Biochemist: How does a nanobody grip a largely helical surface where aromatic and aliphatic side chains lie among carboxylates and amides? The target is a phage protein from a Gammaproteobacteria bacterium.

Target sequence: MKYTFKAIKYSRNVNLFENSYSDHEAAMQAAFAYVDLYVDNNKAIEELVKTAIKGGTDTSLSFTHDDTTFIIEPENNLQ

Starting nanobody: EVQLVESGGGVVQPGGSLRLSCVASRITYIIGAMAWYRQTPGNQRDWLATISRRGLTMYADSVKGRFTVSRDNAKNTVYLQMNSLRPEDTALYYCRDPLNQYWGQGTLVTVSS

Folding the sequences together gives this model.
């Protein structure tokens, strides 16, 4: 099942980043790398890690830092 | 085009240690977060460890306490230190840039007596 990682700035109605990944773990790694690279804030990285640990095997997650929302969700693929 | 290059694989006895390295082929490519995976024939690649640009680390349960990921930003290099190796650690080891989805070609680790 493929997963999408998005970074969305709702105040400006723009997708800052979006890509498709082969599984949940790959999407989580991409989100981690994006937040680490583009959001220079240790608290945002810590919040992503806490969300990942809390979610465990959860197939979807989202969190918001400043006015940017980070979303990992399964793609609606016909099976 | 960016190529990731793994090195440091080889043959080692059980209980032994190896250190793998991952570098980018282009000097202008600055390594961000990097992940290590391994793959055995007929199986999916298994995630092992990730290190952020700032040095925050995560590990799969199967390797916690035995493997350590680290980085040297001056050399634009990420490392995987593997200790207490077991025959089941025999695999092709890859580094990956998870954001840009680059893979290396892999370096073979064989653990046998």
């Amino acid at each position: 099942m493929k997963y999408t990682f998005k970074a969305i700035k709702y105040s400006r109605n723009v997708n800052l980043f979006e890509n498709s990944y082969s599984d949940h773990e790959a999407a989580m790694q991409a989100a981690f790398a994006y937040v680490d690279l583009y959001v220079d804030n240790n608290k945002a990285i810590e919040e992503l890690v806490k969300t990942a640990i809390k979610g465990g095997t959860d197939t979807s997650l989202s969190f918001t830092h400043d006015d940017t929302t980070f979303i990992i969700e399964p793609e609606n693929n016909l099976q | 085009e960016v190529q990731l290059v793994e090195s440091g694989g080889g043959v080692v006895q059980p209980g032994g240690s190896l250190r793998l390295s991952c570098v980018a082929s282009r000097i202008t490519y600055i390594i961000g977060a990097m992940a290590w995976y391994r793959q055995t024939p007929g199986n999916q690649r298994d995630w092992l460890a990730t290190i952020s640009r700032r040095g925050l680390t995560m590990y799969a349960d199967s390797v916690k306490g035995r493997f350590t990921v680290s980085r040297d930003n001056a050399k634009n290099t990420v490392y995987l230190q593997m200790n207490s190796l077991r025959p089941e650690d025999t695999a092709l080891y890859y580094c990956r840039d998870p954001l840009n989805q680059y893979w290396g070609q892999g370096t073979l680790v064989t653990v046998s007596s």

Structural biologist: It has to cover the greasy patches while giving partners to the polar groups it buries. Every structure and binding effect here is computed, not measured. Numbering runs sequentially along each chain, without an antibody scheme.

At the start, the nanobody's framework Y37 and W47 meet the target's E25. CDR2 lies along target Q29, F32, D36 and D40, while CDR3 reaches target F17, Y21 and Y34.

Biochemist: What happens with L56V in CDR2 and L99F in CDR3?

Structural biologist: Predicted binding is improved, and this mutant becomes the incumbent. V56 keeps leucine's contact with target I45 and adds N42 and E46. F99 retains target F17 and Y34, trading A30 for L37 and Y38. A ring plausibly suits that aromatic patch, though either substitution could supply the gain.

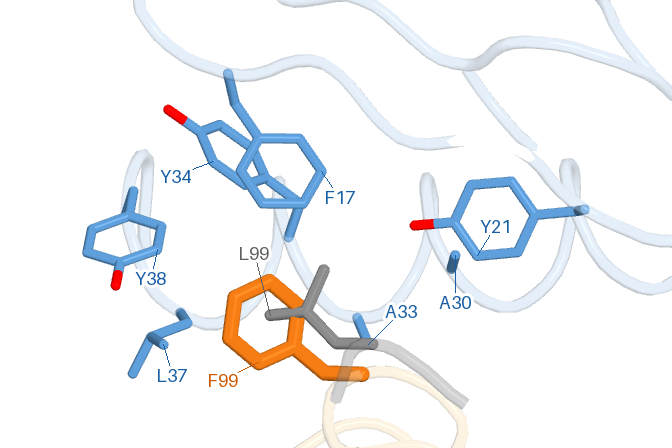
L99F near target F17, Y34, L37 and Y38, with the old side chain gray, the new one orange and target residues blue. Each close-up shows one of several predicted models, with close polar atoms joined by dashes; only those that persist from model to model count as bonds in the text.

Biochemist: And T50L in CDR2 with P98Q in CDR3?

Structural biologist: The pair is predicted to destabilize the complex greatly. In the incumbent, T50 hydrogen-bonds to target Q29 and touches F32, while P98 rests against Q29. Leucine lacks the hydroxyl and glutamine loosens the loop, but with no reliable placement for the mutant, these explanations are inferences.

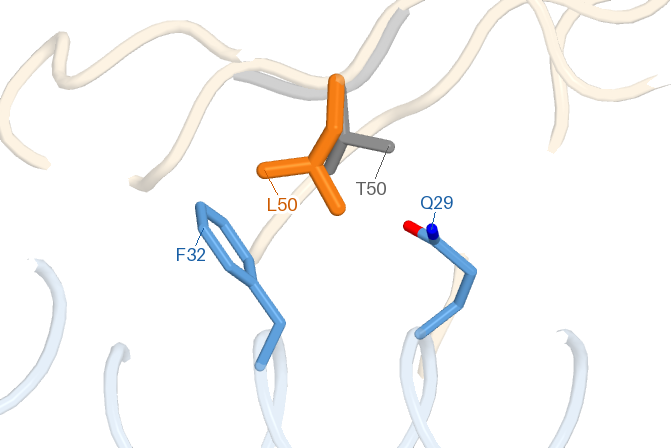
T50L, overlaid on the incumbent's pose, beside target Q29 and F32.

Biochemist: What about S52R and R53N, both in CDR2?

Structural biologist: By the model, this mutant is far less likely to bind, and its pose is uncertain. The incumbent's S52 sits against target F32 and D36, where arginine may not fit. Asparagine also gives up the charge behind R53's salt bridges to target D36 and D40.

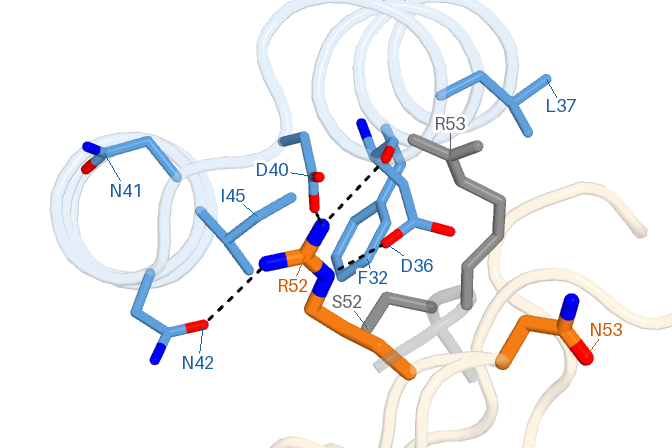
S52R and R53N near target F32, D36, L37 and D40.

Biochemist: Suppose CDR2 takes T50S, R54S and M58R.

Structural biologist: Predicted binding is reduced, and no dependable pose emerges. S50 keeps a hydroxyl but loses a methyl near target F32. S54 cannot reproduce arginine's salt bridge to target D40, and R58 puts charge where methionine lay against target F32 and V49. Any of these could contribute.

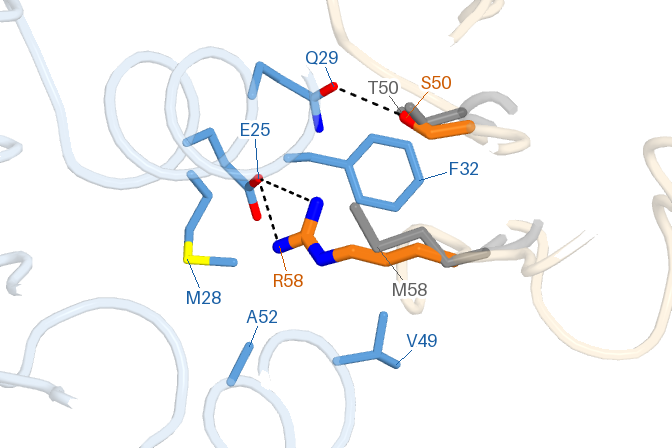
M58R and T50S near target Q29, F32 and V49.

Biochemist: How do S52W and R53E fare?

Structural biologist: They are predicted to destabilize the complex severely, leaving its arrangement unresolved. Tryptophan may crowd serine's place beside target F32, and glutamate would be expected to repel target D36 and D40, which R53 attracts.

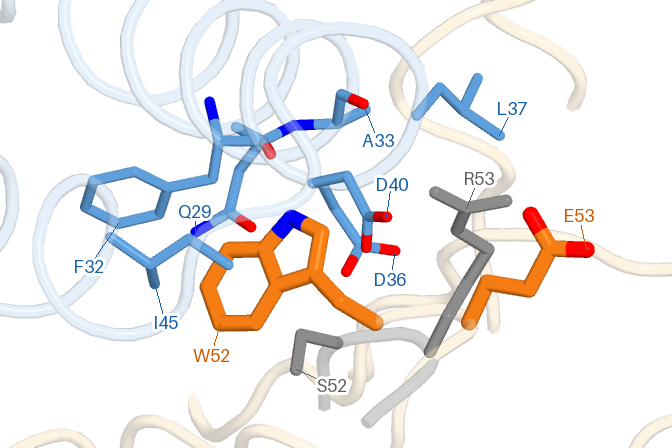
R53E and S52W near target F32, D36 and D40.

Biochemist: And S52H with P98F?

Structural biologist: Predicted binding is sharply reduced. Two compact residues, serine against target F32 and D36 and proline against target Q29, give way to aromatic rings. Crowding is plausible, although there is no trustworthy pose to confirm it.

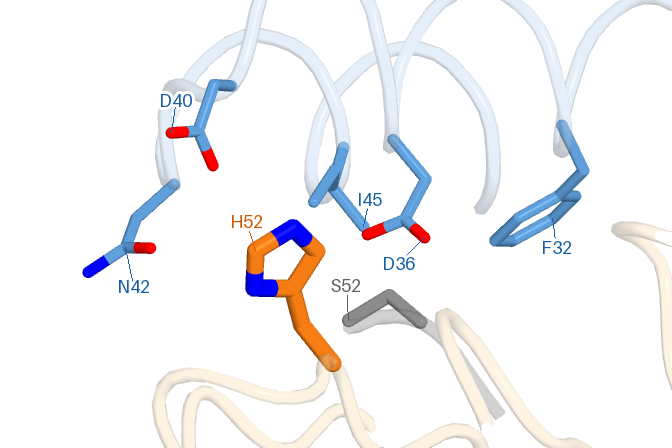
S52H beside target F32 and D36.

Biochemist: What does the model make of S52Y and M58Y?

Structural biologist: It finds the mutant much less likely to bind and cannot place it reliably. Both original side chains touch target F32. Tyrosines could in principle stack there, but they may need more room than a small serine and a flexible methionine.

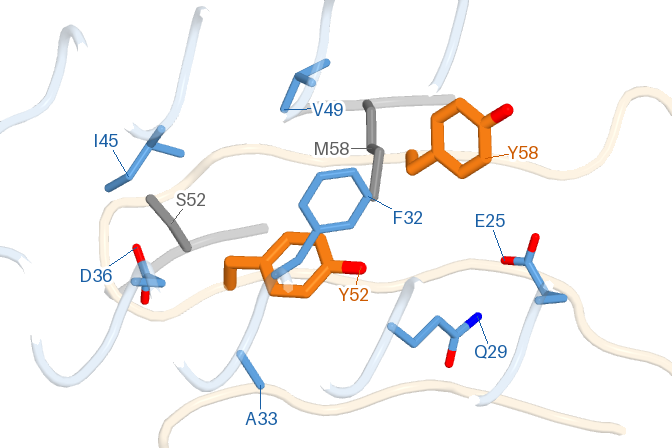
S52Y and M58Y around target F32, D36 and V49.

Biochemist: What follows from V56Q and F99T?

Structural biologist: A large predicted destabilization, with no settled pose. Glutamine replaces the nonpolar valine beside target I45, and threonine is probably too small and polar to cover target F17, Y34, L37 and Y38 as F99 does.

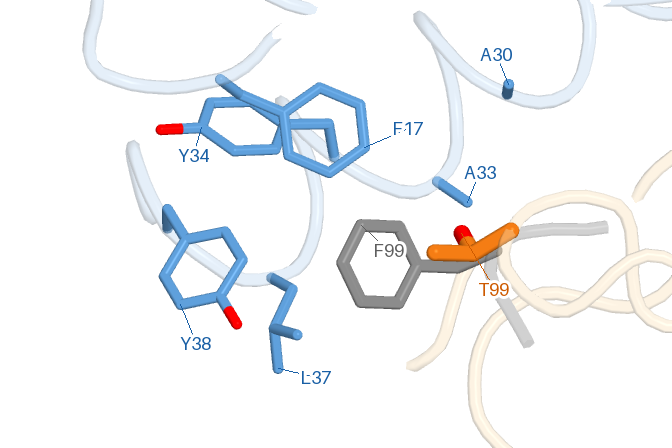
F99T facing target F17, Y34, L37 and Y38.

Biochemist: How about T50M with S52H?

Structural biologist: This mutant is far less likely to bind, by the model, and its placement is doubtful. Methionine cannot supply T50's hydrogen bond to target Q29, and histidine adds bulk beside target F32 and D36. Each enlargement of S52 has accompanied a steep decline, suggesting limited space, though always alongside another substitution.

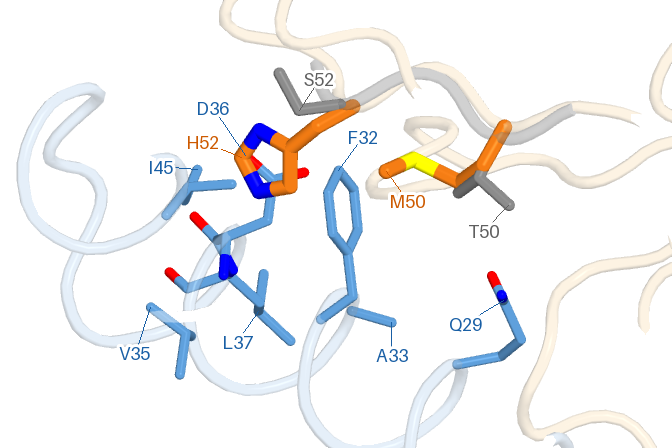
S52H and T50M, overlaid on the incumbent's pose, near target Q29, F32 and D36.

Biochemist: And the more conservative R54K and F99I?

Structural biologist: Predicted binding is reduced. K54 makes backbone-mediated hydrogen bonds with target D36 and V39 but loses arginine's salt bridge to D40. I99 keeps target F17 and Y34 and gains A33, yet lets go of L37 and Y38. Preserving charge and hydrophobicity seems insufficient, so shape may matter too.

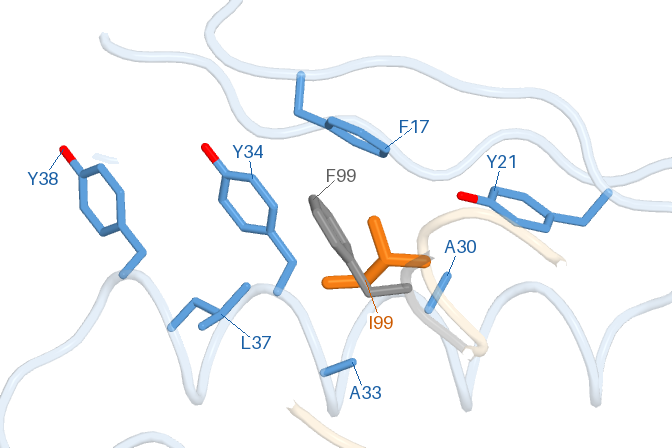
F99I among target F17, A33, Y34, L37 and Y38.

Biochemist: What comes of M34V in CDR1, V56R in CDR2 and Q101M in CDR3?

Structural biologist: Together they are predicted to stabilize the complex greatly, and this mutant takes over as the incumbent. Like valine, R56 touches target I45, but it also forms salt bridges to D36 and D40 and a hydrogen bond to N42. Arginine's hydrocarbon stem and charged tip seem well matched to that mixed surface.

M101 settles against target Y21 and A26, whereas glutamine only grazed N19 and Y21. Nanobody position 34 makes no lasting contact before or after, and nanobody S52 gains a hydrogen bond to target D36. The credit cannot be divided among the three.

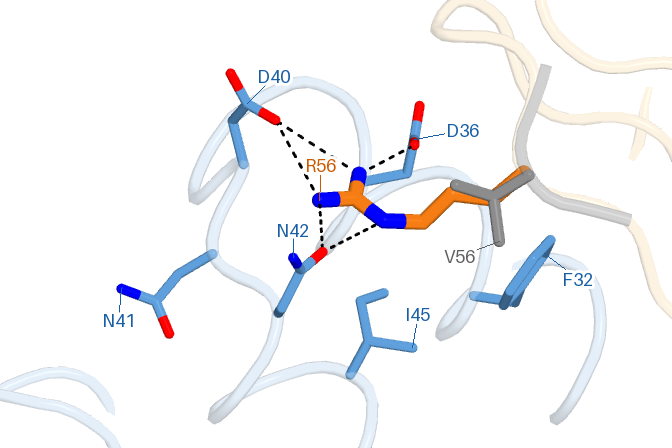
V56R near target D36, D40, N42 and I45, with the old nanobody overlaid on the new pose.

Biochemist: What about T28D and A33G in CDR1?

Structural biologist: Predicted binding is improved, so both are carried forward in a new incumbent. Nanobody position 28 has no steady contact either way, and G33 loses alanine's touch on the target's own A33. Elsewhere, nanobody A35 and T50 gain packing against target Q29, and R54 against target L37, while S52 leaves target F32. The nanobody may seat differently, but the contacts do not clearly explain the gain.

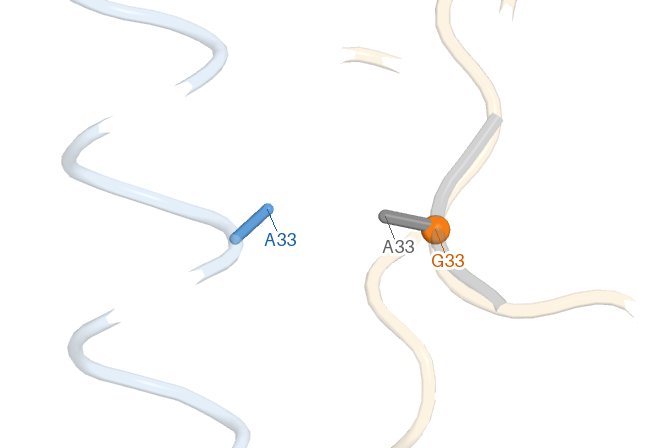
The nanobody's A33G opposite target A33.

Biochemist: And T50S with R54D?

Structural biologist: The complex is predicted to be strongly destabilized, and no convincing pose remains. R54 lies across target D36, L37 and D40, forming a salt bridge with D40, so aspartate would bring like charges together. Serine also trims the threonine that touches target Q29 and F32.

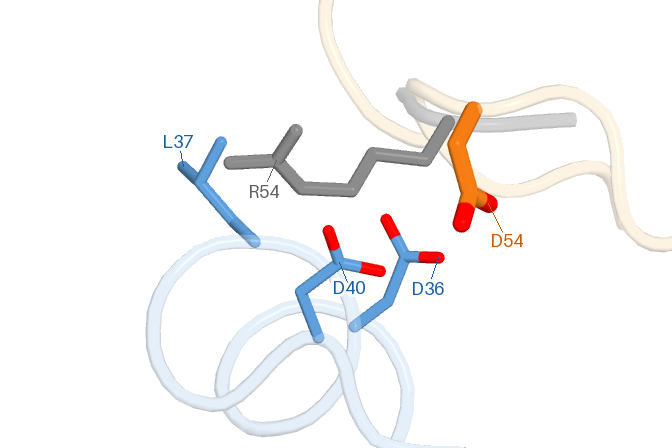
R54D, overlaid on the incumbent's pose, near target D36, L37 and D40.

Biochemist: How does the combination of R56V, M58V and P98Q do?

Structural biologist: Predicted binding is heavily reduced, with the geometry uncertain. Valine cannot make R56's salt bridges, V58 shortens the reach toward target F32, and Q98 replaces a proline resting on target Q29 and A33. Earlier incumbents accommodate V56, so the other substitutions may well contribute.

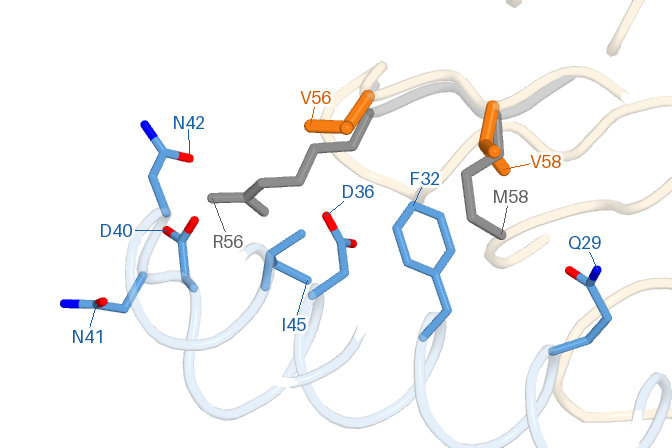
R56V and M58V, overlaid on the incumbent's pose, near target F32, D36 and D40.

Biochemist: What if CDR2 carries R56E and T57A?

Structural biologist: The model rates it far less likely to bind and offers no secure pose. T57 only brushes target F32, so the likelier cause is glutamate facing target D36 and D40, where R56 provides the opposite charge.

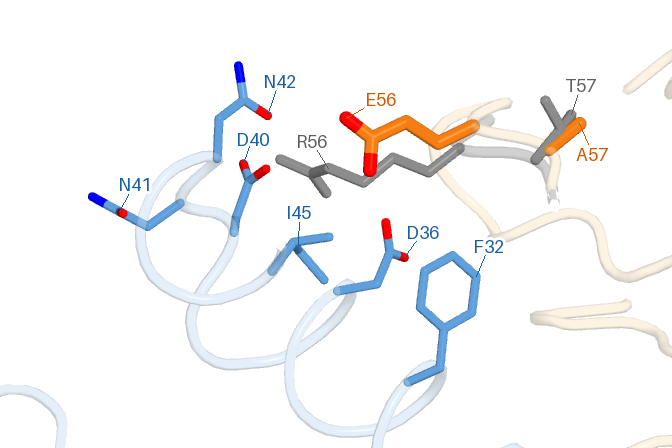
R56E and T57A, overlaid on the incumbent's pose, near target F32, D36 and D40.

Biochemist: And R56I with F99L?

Structural biologist: They are predicted to destabilize the complex. I56 touches only target F32, giving up I45, both salt bridges and the hydrogen bond to N42. L99 keeps phenylalanine's contacts with target F17, A33 and Y34 and its backbone hydrogen bonds to N19 and Y21, and adds A30. That points toward the loss of arginine, without isolating it.

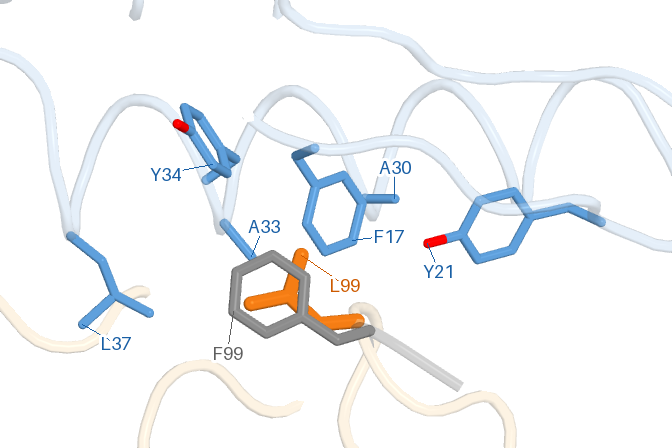
F99L among target F17, Y21, A30, A33 and Y34.

Biochemist: Which design comes out on top?

Structural biologist: The incumbent carrying T28D, A33G, M34V, L56R, L99F and Q101M relative to the start. Its predicted binding is greatly improved, and its interface is modelled with confidence.

Its sequence: EVQLVESGGGVVQPGGSLRLSCVASRIDYIIGGVAWYRQTPGNQRDWLATISRRGRTMYADSVKGRFTVSRDNAKNTVYLQMNSLRPEDTALYYCRDPFNMYWGQGTLVTVSS

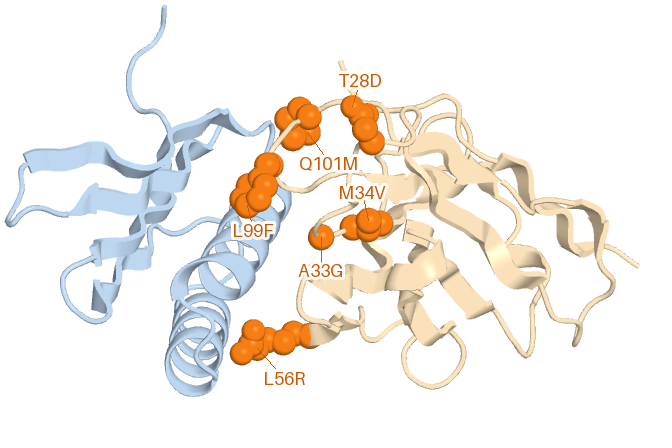
The whole final complex, with the target pale blue, the nanobody pale orange and side chains differing from the start as orange spheres.

Biochemist: So what does this target want from a binder?

Structural biologist: The predictions favor arginines at nanobody positions 53, 54 and 56, gathered around target D36, L37 and D40. They favor a small hydroxyl-bearing residue at 52 beside target D36, threonine at 50 for target Q29, and methionine at 58 against target F32. In CDR3, they favor proline at 98, a large hydrophobe such as phenylalanine at 99 against target F17 and Y34, and methionine at 101 against target Y21 and A26. Framework Y37 and W47, never varied, hold target E25.

They disfavor acidic residues at nanobody positions 53, 54 and 56, added bulk at 50 and 52, replacing P98, and a small polar residue at 99. Because every mutant combines substitutions, each of these preferences remains an inference.